Researcher: The target is a DUF4157 domain-containing protein from Micromonosporaceae, possibly a single domain of it: MTTPPPPDPAPDPTAGPRGRPALRRWPLARSVLTAVNGTTLAGLAVAVLTGAKVRRGRHGILVAEGYRRKVPPATCFTVGSVIITRRSADWLLHEGRAELLAHESRHAGQYAVLGPLFWPAYWAACGYSYLMTGSYGSRNVFERHAGLERGGYADAPLRPWARKLSRNRNP

The starting binder is this nanobody: QVQLVESGGGLVRTGGSLRLSCAASGSLSDEYSRKWYRQAPGLQREWIATIYSSGRVYYASSVEGRFTGSRENEETVYLYLNNLEPEDTAVYYCEVLMFSYADDYWGQGTQVTVSS

Modelled complex:
Amino acid sequence: MTTPPPPDPAPDPTAGPRGRPALRRWPLARSVLTAVNGTTLAGLAVAVLTGAKVRRGRHGILVAEGYRRKVPPATCFTVGSVIITRRSADWLLHEGRAELLAHESRHAGQYAVLGPLFWPAYWAACGYSYLMTGSYGSRNVFERHAGLERGGYADAPLRPWARKLSRNRNP
Amino acid sequence: QVQLVESGGGLVRTGGSLRLSCAASGSLSDEYSRKWYRQAPGLQREWIATIYSSGRVYYASSVEGRFTGSRENEETVYLYLNNLEPEDTAVYYCEVLMFSYADDYWGQGTQVTVSS
Repeated sequence: MTTPPPPDPAPDPTAGPRGRPALRRWPLARSVLTAVNGTTLAGLAVAVLTGAKVRRGRHGILVAEGYRRKVPPATCFTVGSVIITRRSADWLLHEGRAELLAHESRHAGQYAVLGPLFWPAYWAACGYSYLMTGSYGSRNVFERHAGLERGGYADAPLRPWARKLSRNRNP
Repeated sequence: QVQLVESGGGLVRTGGSLRLSCAASGSLSDEYSRKWYRQAPGLQREWIATIYSSGRVYYASSVEGRFTGSRENEETVYLYLNNLEPEDTAVYYCEVLMFSYADDYWGQGTQVTVSS
């Protein structure tokens, strides 16, 4: 019988970009930055154009509930400070989803820092991850920063050829 | 498709213990997490624990210290219920969330009854 690993720390959707304890003003700064750089407006536009209803979330995050499109193939995704979900806002904000909320809130922070440049950077990271593992998320730096497990990504192994290259880079 | 079977429920007295199991079958390669919930009559479903494919476990504050979750393998997880109280009486459900959160699967539930 194996003992379970210790539980991860309680999720903190206010955590700063590096995962350290949040500055008290980070949720406000994140909301302001995503408003100013236009990415929250893009998220609101997605919600309006797809018929999702926008609700106030927590810590400066908005939730667009009732997303009906099949693309992307995810229950939740983030654009600026807007988390768009196929489920209800109550589903997402429930205590049992605190880790998912923290994961998506980290994406909001990435939008705050990178603005619209997040999109090309994210797609490049997806390409890298796919080449290395066959998964768009397992080696995507943005998904690893947001927390792979908390976001629903498996930690896929490197492809055999990529494993060989990784070992050969040691000095 | 994933099928889930919860088992191990029953009648116990206050202070007793039970082990619930959640056995899943089908295509599990994309499993993101296995979660335990409970629902008492007339109440909303309450989240109890999340067990990731890595074996890491988070608990609701209401059960932390009394309940322990573990993963035996890809198919089977357990929830150990210790120091049970009448307030723990509920149907306990298991949920499998798949990669990308596009699909989730639920079991039928197992009844836990704690007598005074």

How does it sit?

Modeller: It has no reliably predicted placement. All structures and outcomes here are computed, and none is measured. Numbering is sequential along each chain, with no antibody scheme.

Researcher: The first mutant is F99Y/S100I, in the binder's CDR3, with no established contacts to lose. Does predicted affinity go up or down?

Modeller: Up, making it the running best. Y99 rests on target A74 and hydrogen-bonds through its backbone to T75, while I100 meets target P73. A nonpolar side chain plausibly suits that proline better than serine does.

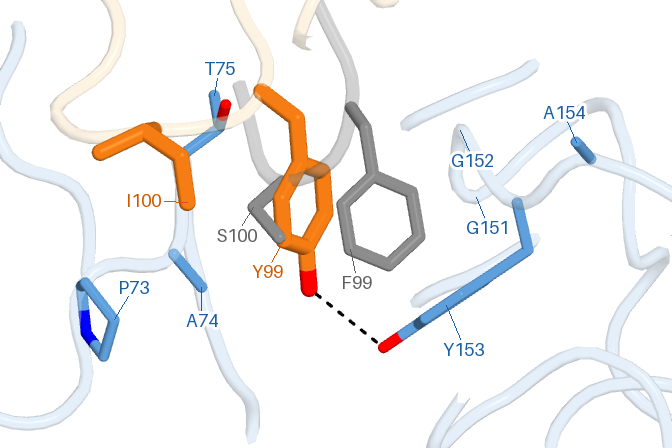
F99Y/S100I by target P73, A74 and T75, with old side chains gray, new ones orange and target residues blue. Dashes in these pictures mark polar contacts in a single prediction; the text goes by what most predictions agree on, which may be fewer bonds.

Researcher: Binder S54, in CDR2, hydrogen-bonds to target E149, and Y99 lies along A74 and T75. How would S54R/Y99F fare?

Modeller: Likely worse than the running best, with no dependable pose. Arginine could complement a glutamate, but may be too long to replace serine here.

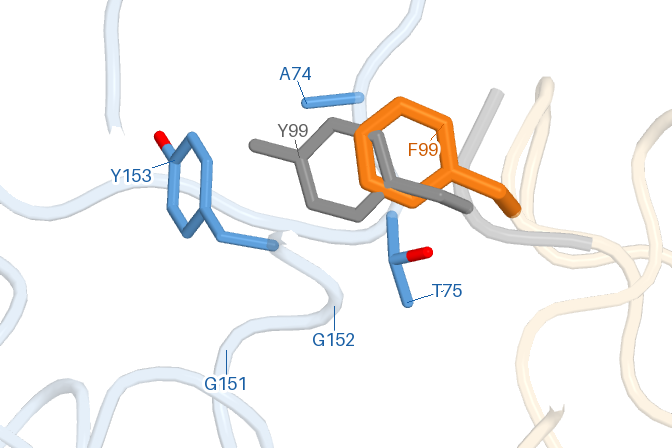
Y99F near target A74, T75 and G152.

Researcher: And Y99F alone, at that same contact? One word.

Modeller: Unchanged, as predicted. F99 keeps the backbone bonds and touches target A74 and G152, so the hydroxyl seems dispensable. That points to S100I for the earlier gain and S54R for the loss. We keep Y99.

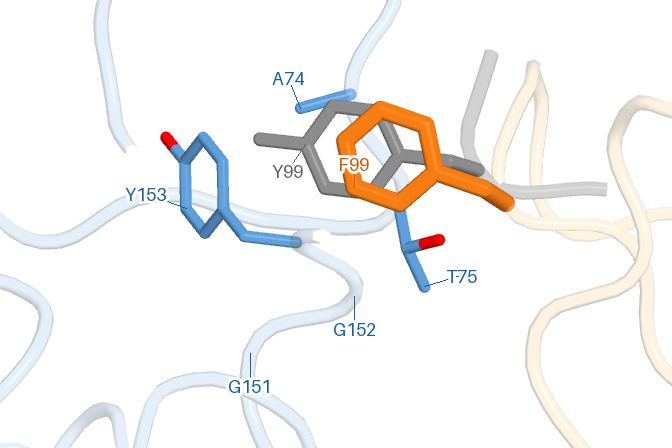
Y99F beside target A74, T75 and G152.

Researcher: Binder K35, in CDR1, grazes target G96. Y101, in CDR3, lies against target K70, P73 and R86 and pairs backbones with P73. What is the net effect of K35T/Y101Q?

Modeller: A predicted loss, and the placement becomes uncertain. Glutamine lacks the ring's broad packing surface, but either replacement could be responsible.

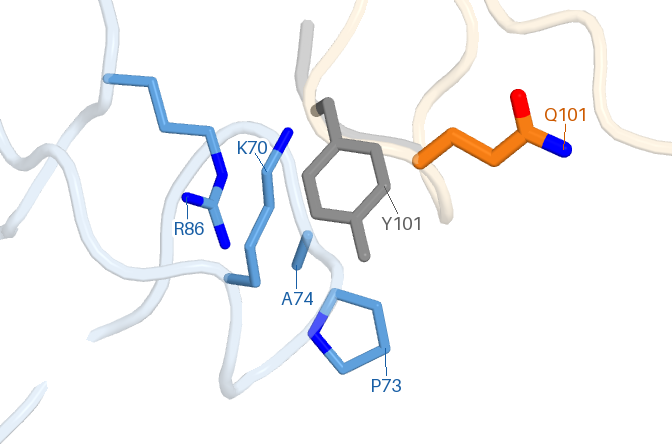
Y101Q near target K70, P73 and R86.

Researcher: The binder's E95, in CDR3, forms a salt bridge with target R97. Which way does E95W push affinity?

Modeller: Far down in the prediction, with no settled pose. Tryptophan removes the charge pairing and adds bulk, and both probably hurt.

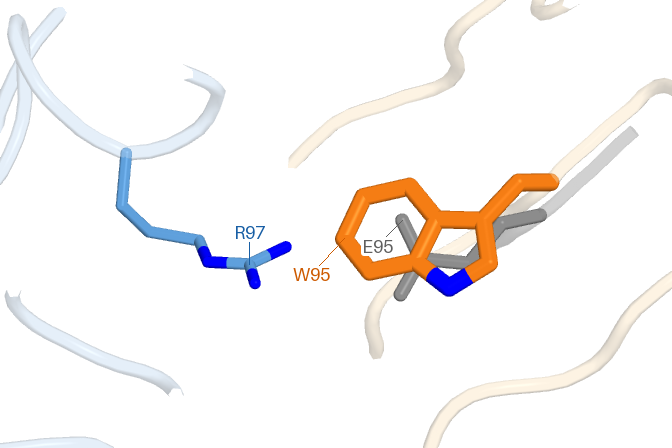
Binder E95W beside target R97.

Researcher: Binder Y59, in CDR2, has no consistent target contact. How would Y59F compare?

Modeller: Likely on par. Phenylalanine finds no lasting partner either, so the hydroxyl appears to matter little. Y59 stays.

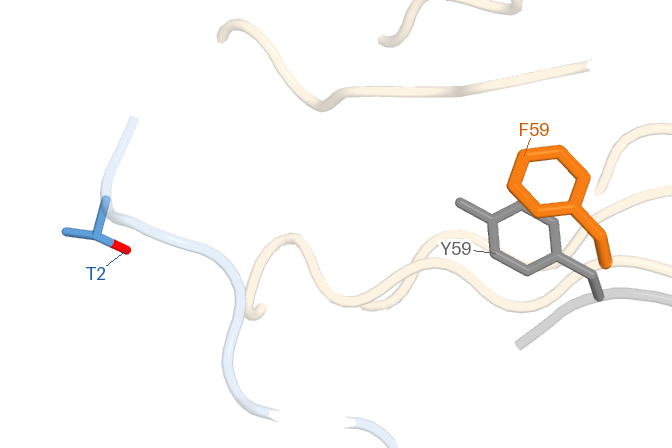
Y59F with target T2.

Researcher: Binder I100 rests on target P73. What is the consequence of I100L?

Modeller: Essentially none is predicted. Leucine reaches the same proline, which seems to accept either aliphatic shape. I100 stays.

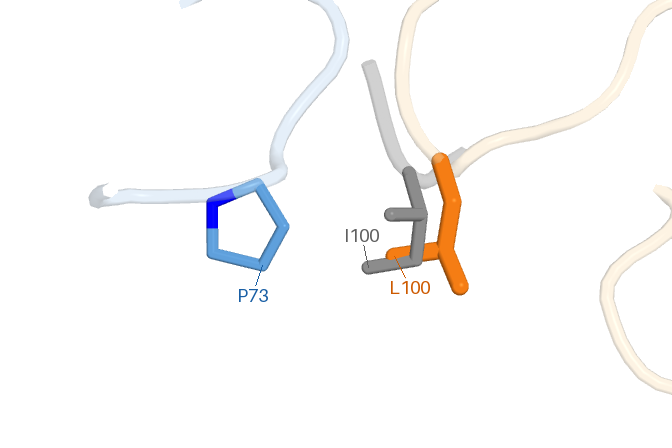
I100L beside target P73.

Researcher: Binder Y99 still touches target A74 and bonds to T75. What is the net effect of Y99D?

Modeller: A large predicted loss, leaving no reliable pose. Since phenylalanine serves here, a short, charged side chain probably fails to supply the packing that supports those backbone bonds.

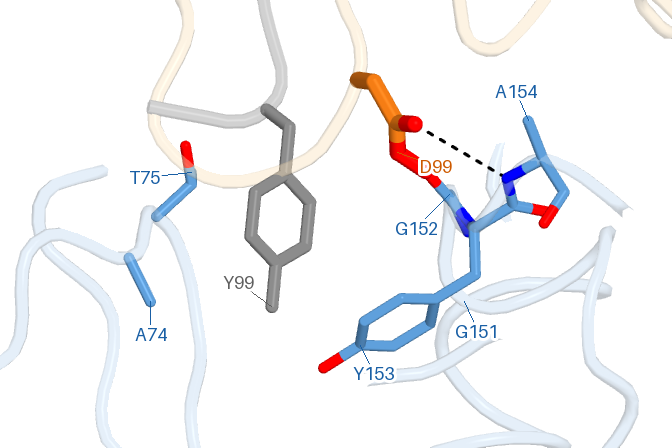
Y99D near target A74, T75 and G152.

Researcher: Binder Y101 covers target K70, P73 and R86. Does Y101R raise or lower affinity?

Modeller: It lowers the predicted affinity. Arginine only brushes P73, and the backbone pairing disappears. Losing the ring and bringing positive charge near K70 and R86 may both contribute.

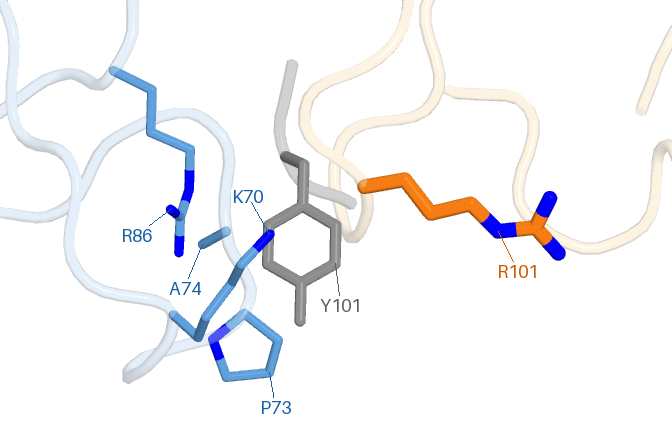
Y101R near target K70, P73 and R86.

Researcher: In CDR2, binder V57 has no regular partner, while Y58 leans on target E99. How would V57Q/Y58R fare?

Modeller: Likely worse, with no clear docking position. Losing the ring at 58 may outweigh any attraction to E99, though V57Q could share the blame.

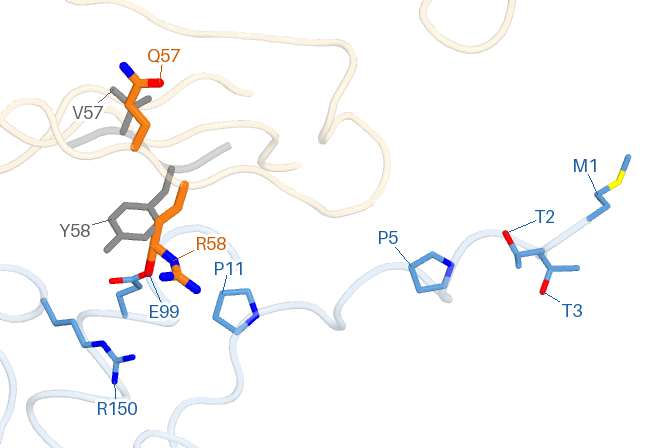
V57Q/Y58R near target P11, E99 and R150.

Researcher: Binder Y52, also in CDR2, hydrogen-bonds to target E99 and presses against E149. Sum up Y52L.

Modeller: A large predicted improvement, and the new running best. Leucine keeps the E149 contact and the pose shifts. In CDR1, E31 now touches and hydrogen-bonds to target Y153, while Y32 trades its packing on target R150 and G152, and its bond to R150, for a backbone bond with G152. The smaller side chain may let the binder settle differently.

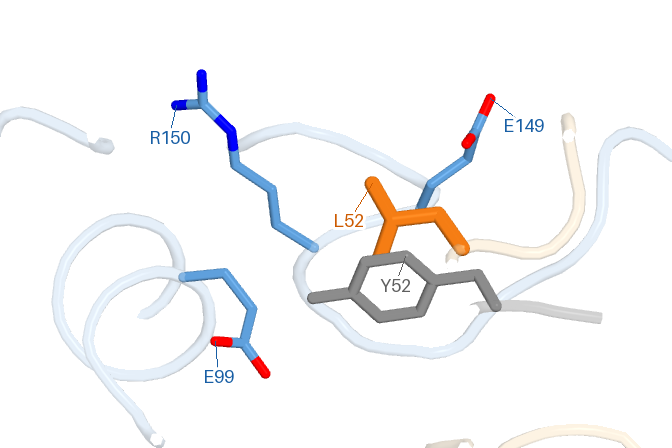
Y52L among target E99, E149 and R150.

Researcher: With binder L52 against target E149, what is the net effect of L52I?

Modeller: A large predicted loss. Isoleucine still touches E149, and some contacts appear elsewhere, but CDR1 loses its new links to Y153 and G152. Branching nearer the backbone may be incompatible with that arrangement.

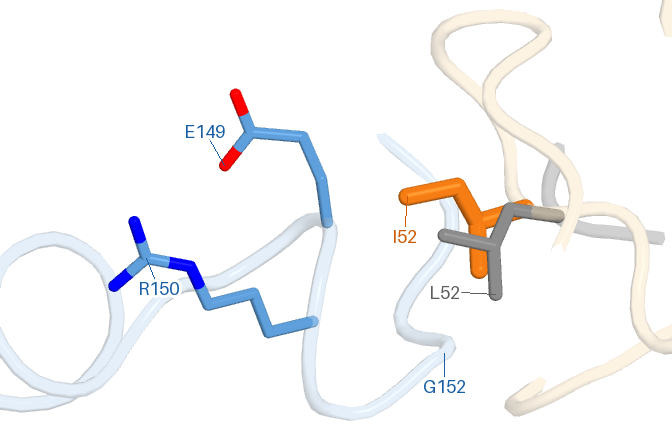
L52I near target E149, R150 and G152.

Researcher: Binder Y101 now hydrogen-bonds to the backbones of target K70 and P73, and packs against both and R86. Up or down for Y101D?

Modeller: Sharply down, by prediction. Aspartate holds no lasting contact, the pose moves, and the CDR1 links to Y153 and G152 go. With both charges faring poorly, this site appears to favor the ring despite its basic neighbors.

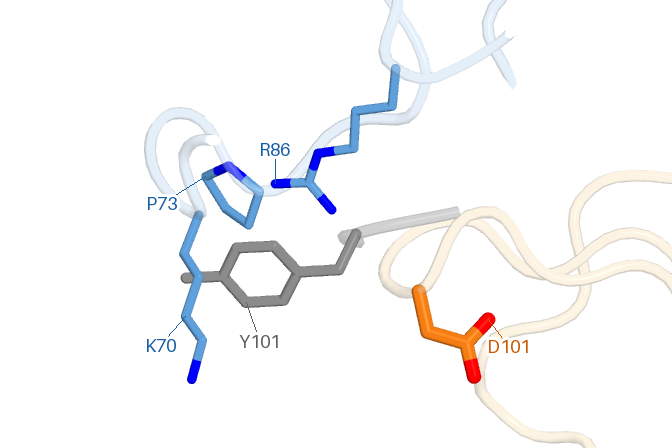
Y101D near target K70, P73 and R86.

Researcher: Binder K35 now bonds to the target's G96 backbone, lies against the like-charged R97 and forms a salt bridge with E99. I100 skims target P73 and T75. How would K35T/I100F do?

Modeller: Likely far worse, without a trustworthy pose. Threonine cannot make that salt bridge, and phenylalanine may crowd the loop, but their effects cannot be separated.

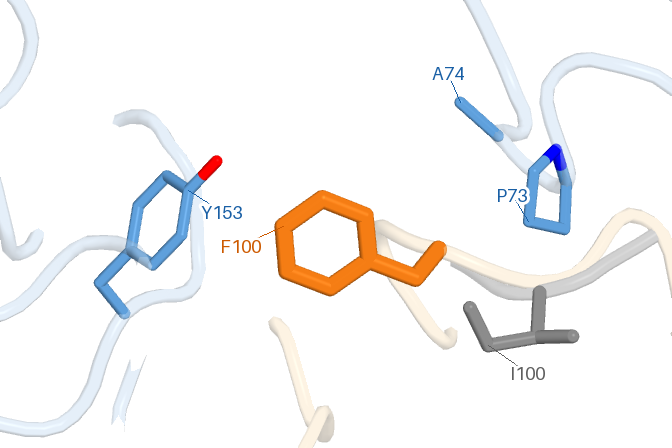
I100F near target P73, A74 and Y153.

Researcher: Binder Y32 pairs backbones with target G152. Y99 bonds to target T75 and packs against it and the target's L100, G151 and G152. Your verdict on Y32D/Y99F?

Modeller: A predicted decline. D32 only grazes R150 and G151, and despite gains elsewhere, binder E31 loses Y153 and S33 loses its bond to target R97. F99 keeps the T75 bonds and glycine contacts. Y32D is the likelier cause, although Y99F was neutral only before the pose shifted.

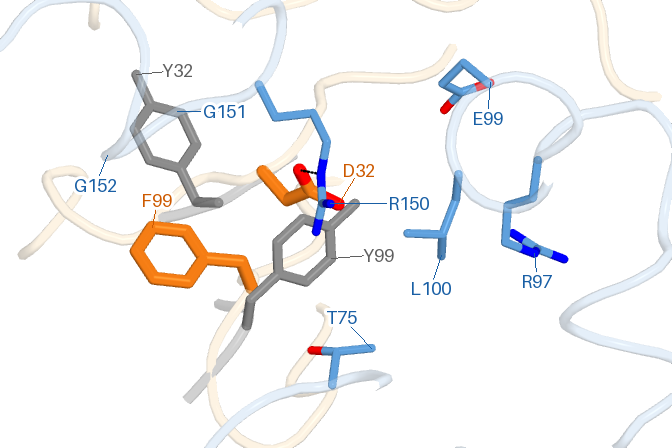
Y32D/Y99F near target T75, R150, G151 and G152.

Researcher: In CDR3, binder A102 touches target T75 and R86, with a backbone bond to T75, and D104 forms a salt bridge with target R87. What is the net effect of A102D/D104L?

Modeller: A predicted gain, so this becomes the running best. D102 keeps the packing, hydrogen-bonds to T75 and takes over the R87 bridge, while L104 hardly touches R87. Binder I100 gains a backbone bond with target A74 and Y37 a bond to R97, though Y101 loses K70 and E64 loses P7. The negative charge may be better placed at 102, but neither replacement is assessed alone.

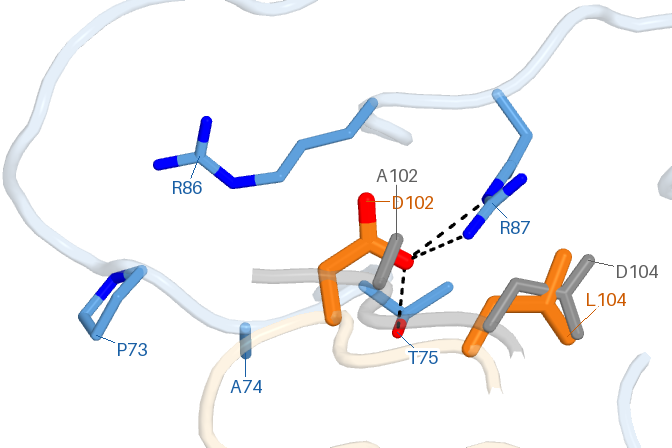
A102D/D104L beside target T75, R86 and R87.

Researcher: Binder T50, in CDR2, lightly touches target G96 and E99. Y99 still pairs backbones with T75 and packs against the target's T75, L100, G151 and G152. Which way for T50I/Y99M?

Modeller: Far down in predicted affinity, with no convincing pose. Flexible methionine may replace a flat ring poorly, or isoleucine may sit badly beside E99.

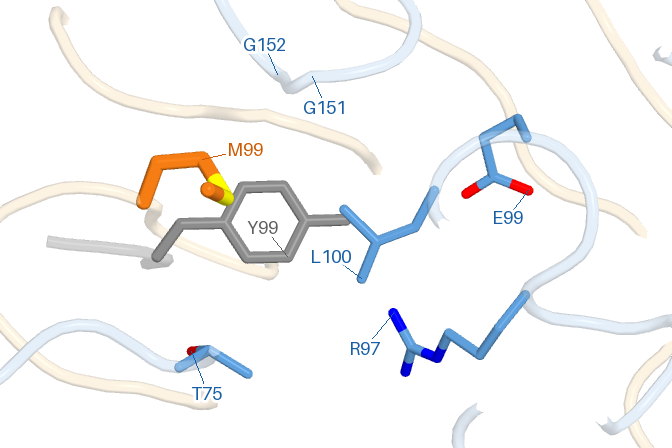
Y99M laid onto the earlier design's pose, near target T75, L100, G151 and G152.

Researcher: Which design is best overall?

Modeller: The one carrying Y52L/F99Y/S100I/A102D/D104L. It is predicted to bind far better than the start, with a confidently modelled interface: QVQLVESGGGLVRTGGSLRLSCAASGSLSDEYSRKWYRQAPGLQREWIATILSSGRVYYASSVEGRFTGSRENEETVYLYLNNLEPEDTAVYYCEVLMYIYDDLYWGQGTQVTVSS

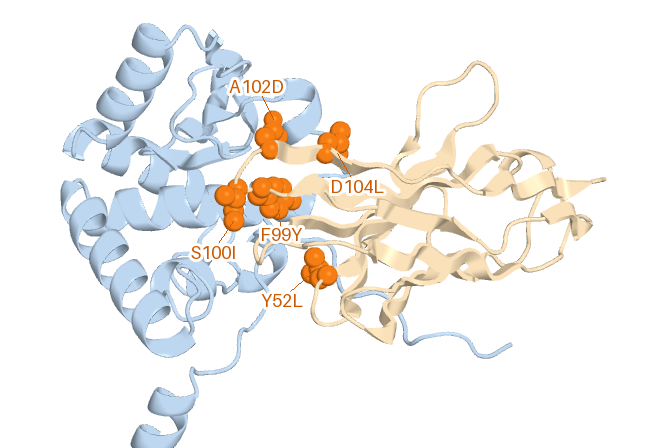
The final complex, with the target pale blue, the binder pale orange and side chains that differ from the start as orange spheres.

Researcher: What does this target want from a binder?

Modeller: The predictions favor a CDR3 that pairs backbones with target A74 and T75, with an aromatic ring at binder 99, isoleucine or leucine at 100, and tyrosine at 101 against target P73. Aspartate at 102, together with leucine at 104, suits target R87.

They also favor keeping binder E95 opposite target R97 and, less certainly, K35 opposite target E99. Leucine at 52 against target E149 appears to let binder E31 and Y32 reach target Y153 and G152. Binder S54 and Y58 seem worth retaining for target E149 and E99.

They disfavor isoleucine or the original tyrosine at binder 52, tryptophan at 95, aspartate at 99, and either aspartate or arginine at 101. A nearby opposite charge on the target seems a poor reason to give up a well-packed ring.